Biochemist: How does a nanobody grip a surface where arginines, acidic side chains and exposed backbone lie close together? That is the problem at this site on tRNA (adenine(22)-N(1))-methyltransferase.

The target sequence is: MKLSHRLETIASFVRRGSIIADIGTDHGYIPIYLVKEGISPRALAMDVRKGPLERAKRHVHEYGLEDRICLRQSDGLHKLEAGEADTIVIAGMGGELMVRILEEGRHVFESTERLILSPQSEPGNVRRFLETNGFCILRETMVRDEGKYYTVIEAGHGMMKYSRDCFYEYGRCLIEEKNGVFAGYLEKEKKTVEELIEKLSQNHSESARRRLMELKERQKIIKEAQDEMQGTD

The starting nanobody, numbered sequentially along its chain, is: EVQLVESGGGVVQPGGSLRLSCAASGFTDNTYRMFWYRQAAGIERELIATILTRGIPIYVDSVKGRFTISRDNSENTMYLQMNSLRAEDTGLYYCARWLDPFGFDLYWGQGTLVTVSS

Predicted complex (target, then binder):
């Protein structure tokens, strides 16, 4: 079985012996890979929609893993019981939905050893949620897959507090290690924001002015991130 | 030299109890994640219980309510209390733990045999 570069990267964060719950499972690829390779002895593949679950069920059957992979319909973490999994994987969704899922899943936090999160938007909200809920970020990476950038965040129990907004928005781990994929992403973000500011500066509508203020704030945070990556202290 | 040594296996009647022990020695840190697996004849080794570094136990459904995992850090020993034993619990019982704090690999004991005979 071959995973995309993005999925392979997410799977590489799972520690041997972990029992995973894959929230919003897409075709069941991550659970199947982890169980088939002997990394996870058991897994849960969960989704709110029947379509993705039927696809995952078919794939689990094709690999003969029905006795080790549980398929469960659930709105996020609602149907996951404490003690069923020690590692929660959430990928393929925006950060605001991810935070809602985690907020509504506090009943499993005590039995969760690791969160492996790949938000498609609002990663700063996800990082702030982790900080205020007794989690700390242990490592991060960024992968480019078919022209798109994806971040992966691993968290465990602990305390964290970052000193600058750019660490929440872009990831302290990525900035401090001067991650090469992240550097490319940040430069792309910088250029995109610069181009949008220039275009919108010629428009005097109220919506354009409000958008311009948002872009200038993002430009400030990008500058913070670049300064931190270029600092020697 | 690192070692995991299981003990406490034996022959027991259905409905009986056994207490397995896993003594660890030579490891530099005894707070790492530890596991109990079992292997019945002709099937793959399967996880049955694990105890998280924070002391929280996790069980597979087939043993919930019957088995209790615990750990004594002062003796570097993990235990598995097995009650209400069934014929399907027959097998070779292994303890395992992370070999390193990041969980890159598992270290395995040699196993202790449990036979639940009619």
């Amino acid at each position: 079985m071959k995973l995309s570069h993005r999925l392979e990267t997410i799977a590489s964060f799972v520690r041997r012996g972990s029992i995973i719950a894959d929230i919003g499972t897409d075709h069941g690829y991550i659970p199947i890979y982890l169980v088939k390779e002997g990394i996870s002895p058991r897994a849960l593949a969960m989704d709110v929609r029947k379509g993705p679950l039927e696809r995952a069920k078919r794939h689990v059957h094709e690999y003969g893993l029905e006795d080790r992979i549980c398929l469960r319909q659930s709105d996020g973490l609602h149907k996951l019981e404490a003690g069923e999994a020690d590692t929660i994987v959430i990928a393929g969704m925006g950060g605001e939905l991810m935070v809602r899922i985690l907020e509504e899943g506090r009943h499993v936090f005590e039995s969760t050893e690791r969160l492996i999160l790949s938000p498609q938007s609002e990663p700063g909200n996800v990082r702030r949620f982790l900080e205020t809920n007794g989690f700390c970020i242990l490592r991060e990476t960024m992968v480019r897959d078919e022209g798109k950038y994806y971040t992966v965040i691993e968290a465990g129990h602990g305390m964290m507090k970052y000193s600058r907004d750019c660490f929440y928005e872009y990831g302290r781990c990525l900035i401090e290690e001067k991650n090469g994929v992240f550097a490319g992403y940040l430069e792309k973000e910088k250029k995109t924001v610069e181009e949008l500011i220039e275009k919108l500066s010629q428009n005097h509508s109220e919506s354009a002015r409000r958008r311009l203020m948002e872009l200038k704030e993002r430009q400030k945070i990008i500058k913070e991130a670049q300064d931190e990556m270029q600092g020697t202290d | 030299e690192v070692q995991l040594v299981e003990s406490g296996g034996g022959v027991v009647q259905p409905g009986g109890s056994l207490r397995l022990s896993c003594a660890a020695s030579g490891f530099t840190d005894n707070t790492y994640r530890m596991f109990w697996y079992r292997q019945a004849a002709g099937i793959e080794r399967e996880l049955i219980a694990t105890i998280l570094t924070r002391g929280i136990p996790i069980y597979v459904d087939s043993v919930k309510g019957r088995f209790t995992i615990s750990r004594d850090n002062s003796e570097n020993t993990m235990y598995l209390q097995m009650n209400s034993l069934r014929a399907e619990d027959t097998g070779l019982y292994y303890c395992a733990r992370w070999l390193d704090p990041f969980g890159f690999d598992l270290y395995w004991g040699q196993g202790t045999l449990v036979t639940v005979s009619s």

Structural biologist: We can compare variants, each against the baseline, meaning the best design so far. However believable, the structures and binding effects are all computed, not measured.

Biochemist: The first trial is R54Y, in the binder's CDR2. What happens?

Structural biologist: It is predicted to bind more weakly. Arg54 lies against the target's His157 and hydrogen-bonds to it. The tyrosine variant has no reliable pose, so a poor fit for its large ring is only a guess.

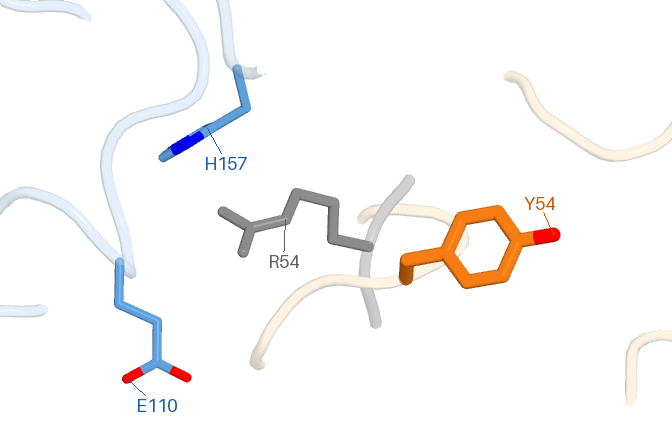
R54Y overlaid on the earlier pose, with the old side chain gray, the new one orange, and target Glu110 and His157 blue. The close-ups each come from a single predicted structure, whose polar contacts are dashed; the discussion ignores those that don't recur across predictions.

Biochemist: And G103S, in CDR3?

Structural biologist: Weaker binding is predicted here too. Gly103 makes a backbone-to-backbone hydrogen bond with target Arg16. Serine might hinder the loop shape this requires, but the variant's placement is uncertain.

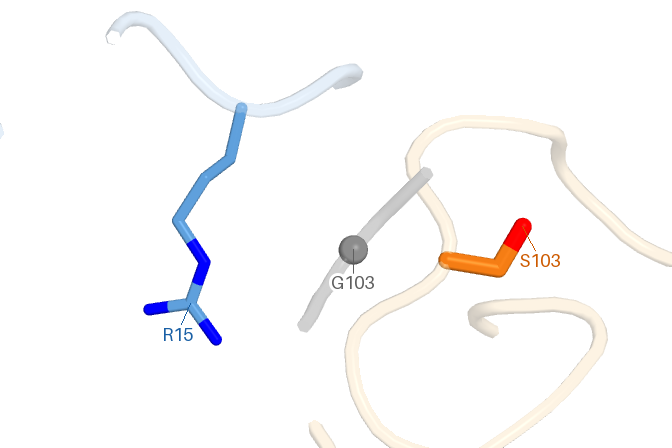
G103S overlaid on the earlier pose, with target Arg15.

Biochemist: What about P101A, in the same loop?

Structural biologist: Predicted binding is about the same, so the start remains the baseline. Pro101's backbone hydrogen-bonds to target Arg15, whereas alanine only grazes that residue, suggesting the bond contributes little.

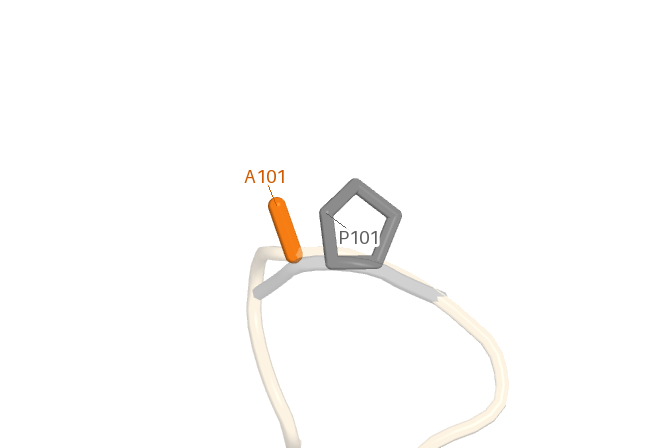
Close-up of P101A.

Biochemist: What does F104R do, also in CDR3?

Structural biologist: This variant is predicted to bind far more tightly and becomes the baseline. Phe104 hardly reaches target Arg16, but Arg104 hydrogen-bonds to it through its own backbone. The binder's Phe102 also settles against target Arg139, and its Leu106 against Arg16. The benefit may come from reseating the loop more than from the added charge.

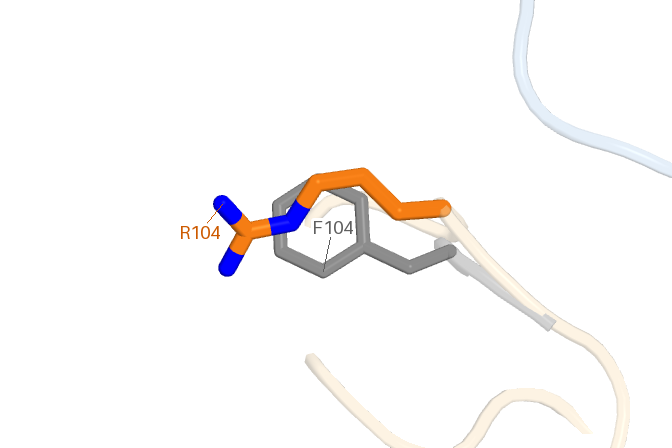
Close-up of F104R.

Biochemist: How does L52Y fare in CDR2?

Structural biologist: It is predicted to bind far more weakly. Leu52 nestles against target Asp86, Ser111 and Glu113. Tyrosine may be too large for that space, though there is no dependable pose to confirm it.

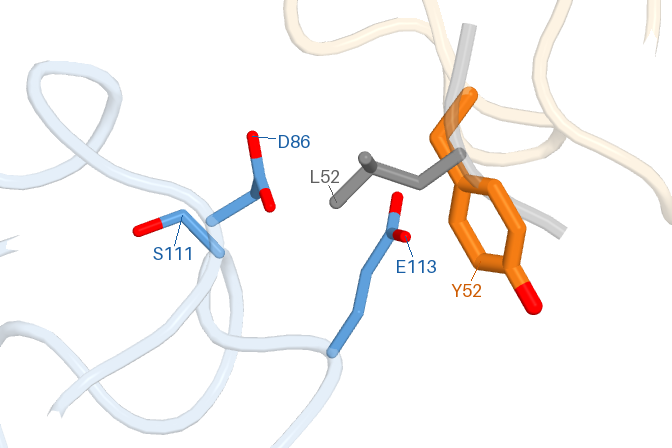
L52Y with target Asp86, Ser111 and Glu113.

Biochemist: And R54L?

Structural biologist: Much weaker binding is predicted. Leucine still rests on target His157 but loses the hydrogen bonds that Arg54 makes in this baseline, to His157 and the Glu110 backbone. CDR3 also loses contacts with target Arg15 and Arg139, and binder Arg33 comes near the like-charged Arg15. Nonpolar contact alone seems insufficient at position 54.

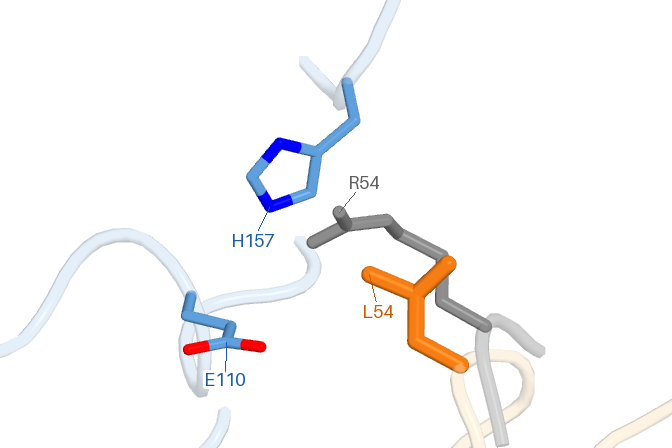
R54L with target Glu110 and His157.

Biochemist: The next trial pairs R33N in CDR1 with R104S in CDR3. What follows?

Structural biologist: The double mutant is predicted to bind far more weakly. It replaces Arg33, which forms salt bridges with target Asp86 and Glu113, and Arg104, whose backbone bonds to target Arg16. Its own contacts are uncertain, and neither mutation can be blamed alone.

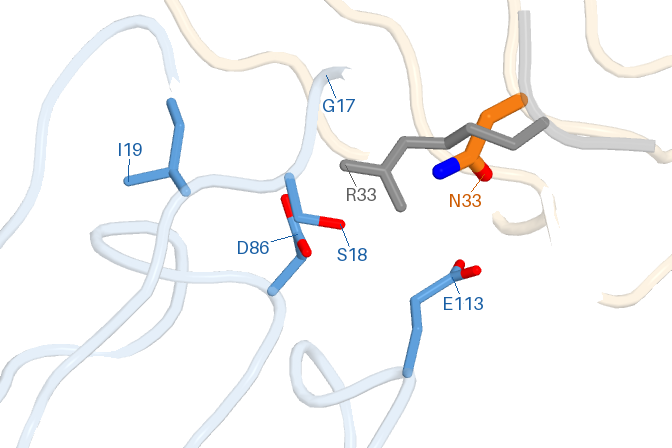
R33N with target Gly17, Ser18, Ile19, Asp86 and Glu113.

Biochemist: What about W98H with F102Q, both in CDR3?

Structural biologist: Together they give tighter predicted binding, and both join the baseline. Like tryptophan, His98 lies against target Arg15 and hydrogen-bonds to the Arg16 backbone, but it adds a hydrogen bond to Arg15. Gln102 keeps phenylalanine's contact with target Arg139, although binder Arg104 now sits near that positive charge. Neutral polar groups may suit this arginine-rich patch, but the credit cannot be divided.

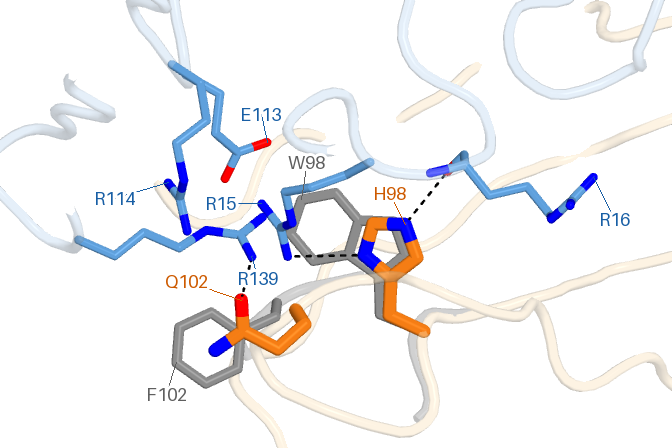
W98H and F102Q with target Arg15, Arg16, Glu113, Arg114 and Arg139.

Biochemist: How does R54M compare with that baseline?

Structural biologist: It is expected to bind more weakly. Methionine preserves contact with target His157 but gives up the hydrogen bonds to it and to the Glu110 backbone, which probably explains the cost. Elsewhere, one like-charge pairing replaces another: binder Arg104 leaves target Arg139, while binder Arg33 approaches target Arg15.

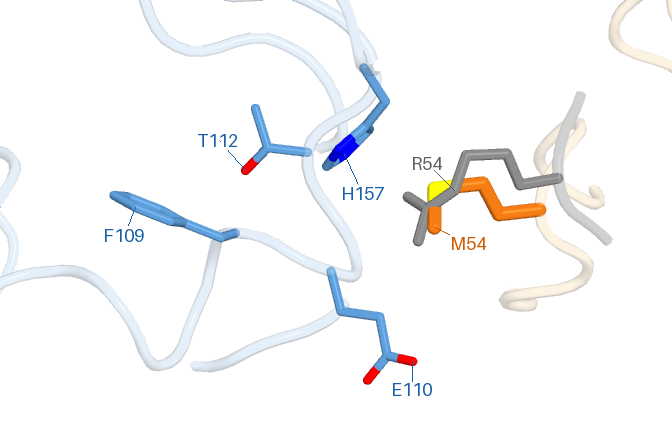
R54M with target Phe109, Glu110, Thr112 and His157.

Biochemist: And R33Q, in CDR1?

Structural biologist: That variant is predicted to bind more tightly, so Gln33 is carried forward. The salt bridges give way to a hydrogen bond with target Asp86 and close contact with Glu113. Burying a charge costs favorable interactions with water, and target Arg15 is nearby, so a neutral amide may be the better bargain. The shorter asparagine appears only alongside R104S, which prevents a clean comparison.

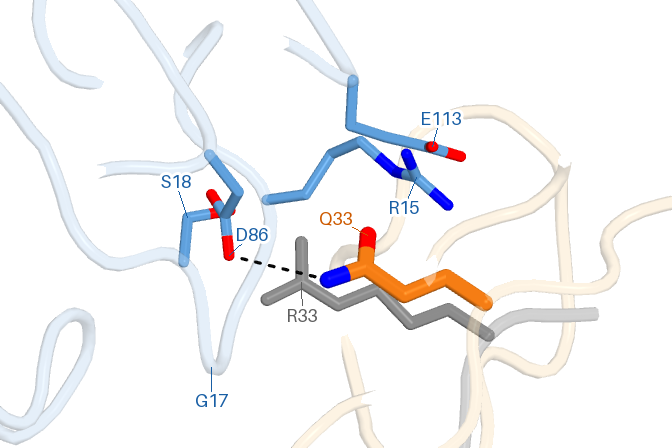
R33Q with target Arg15, Gly17, Ser18, Asp86 and Glu113.

Biochemist: What happens with R54H?

Structural biologist: Predicted binding is essentially unchanged, and Arg54 stays. Histidine still leans on target His157 but hydrogen-bonds to the Glu110 backbone instead, while binder Leu52 loses touch with target Asp86. This position seems to favor a hydrogen-bond donor of suitable shape, which tyrosine may lack.

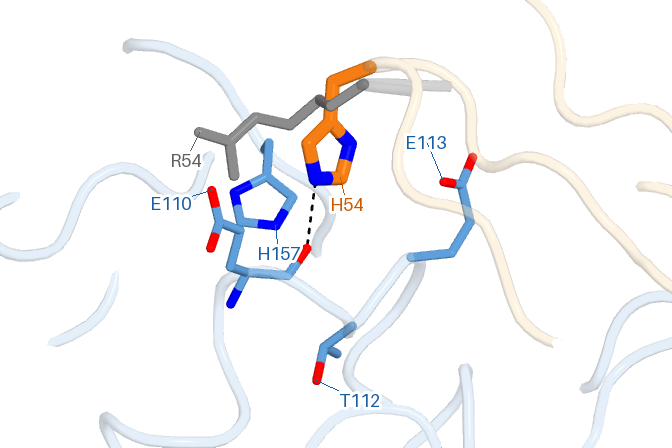
R54H with target Glu110, Thr112, Glu113 and His157.

Biochemist: And I58N, further along CDR2?

Structural biologist: It is predicted to bind much more weakly. Ile58 covers target Gly83 and Asp86, whereas asparagine hydrogen-bonds to the Gly83 backbone. The binder also loses Leu47's contact with target Ile19 and Arg54's bond to His157. The new bond apparently cannot replace the nonpolar fit.

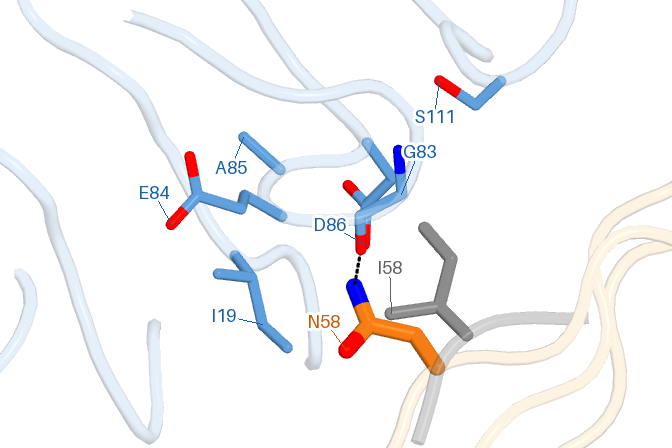
I58N with target Ile19, Gly83, Glu84, Ala85, Asp86 and Ser111.

Biochemist: What does combining L52K and H98K do?

Structural biologist: The prediction is far weaker binding. In the baseline, Leu52 fits against target Asp86, Ser111 and Glu113, and His98 bonds to target Arg15 and Arg16. Lysines might bury a charge at the first site and meet repulsion at the second, but the variant cannot be placed reliably, and the effects are inseparable.

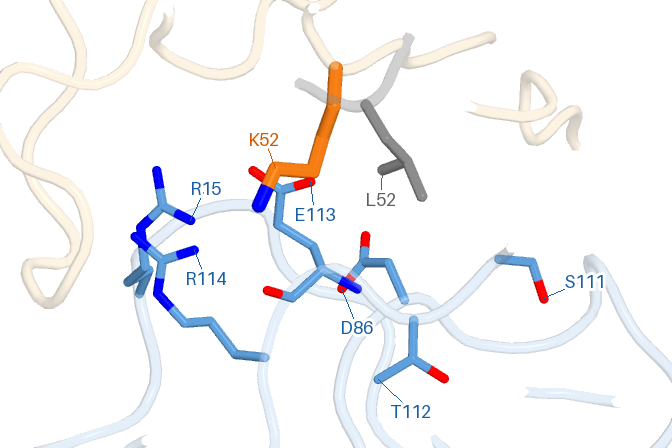
L52K overlaid on the earlier pose, with target Arg15, Asp86, Ser111, Thr112, Glu113 and Arg114.

Biochemist: And L52N?

Structural biologist: It too is predicted to bind far more weakly. Asparagine keeps touching target Glu113 and hydrogen-bonds to it and the Glu110 backbone, but loses leucine's contacts with Asp86 and Ser111. Binder Arg54 gains a salt bridge with Glu110, and binder Ile58 reaches target Ile19 and Ala85. Those gains do not explain the result; perhaps leucine's shape and nonpolar surface matter more.

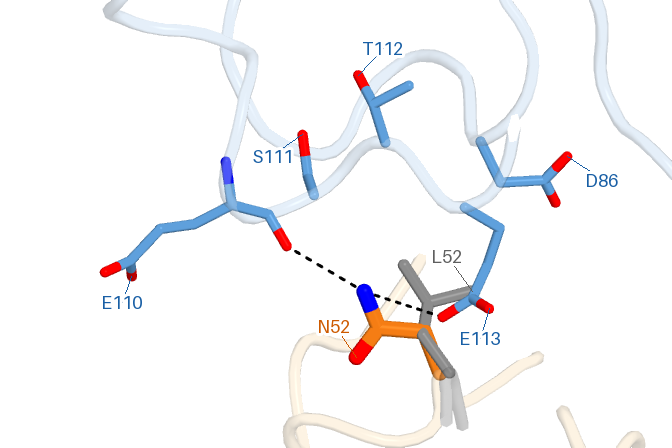
L52N with target Asp86, Glu110, Ser111, Thr112 and Glu113.

Biochemist: Which design comes out best overall?

Structural biologist: The one carrying R33Q, W98H, F102Q and F104R. It is predicted to bind far more tightly than the start, with a confidently modelled interface.

Its sequence is: EVQLVESGGGVVQPGGSLRLSCAASGFTDNTYQMFWYRQAAGIERELIATILTRGIPIYVDSVKGRFTISRDNSENTMYLQMNSLRAEDTGLYYCARHLDPQGRDLYWGQGTLVTVSS

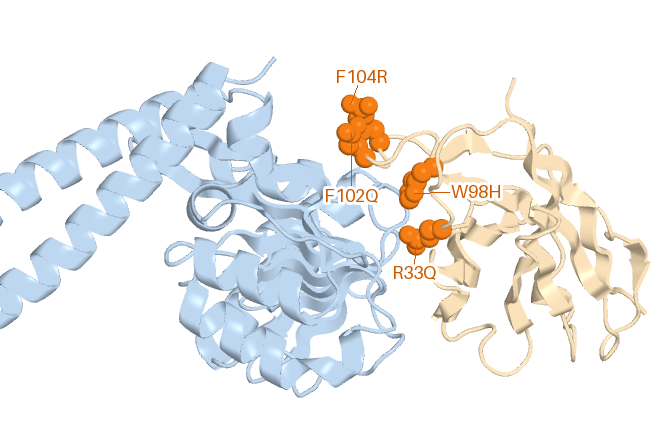
The whole final complex, with the target pale blue, the binder pale orange and side chains that differ from the start as orange spheres.

Biochemist: So what does this target want from a binder?

Structural biologist: Around the target's Asp86 and Glu113, the predictions favor branched nonpolar side chains at binder positions 52 and 58, and neutral glutamine at 33. Beside target His157, they favor arginine or histidine at 54, combining close contact with hydrogen bonding.

Along target Arg15, Arg16 and Arg139, they favor the binder's His98 and Gln102 as a pair, with Gly103 and Arg104 supplying backbone hydrogen bonds. Binder Phe35, Leu47, Thr53, Ile56 and Leu106 complete the modelled interface, though no trial varies them.

The predictions argue against tyrosine or asparagine at 52, asparagine at 58, serine at 103, and leucine, methionine or tyrosine at 54, as well as the pairs R33N with R104S and L52K with H98K. Even on this charged surface, they disfavor trading a snug nonpolar contact at 52 or 58 for extra hydrogen bonds.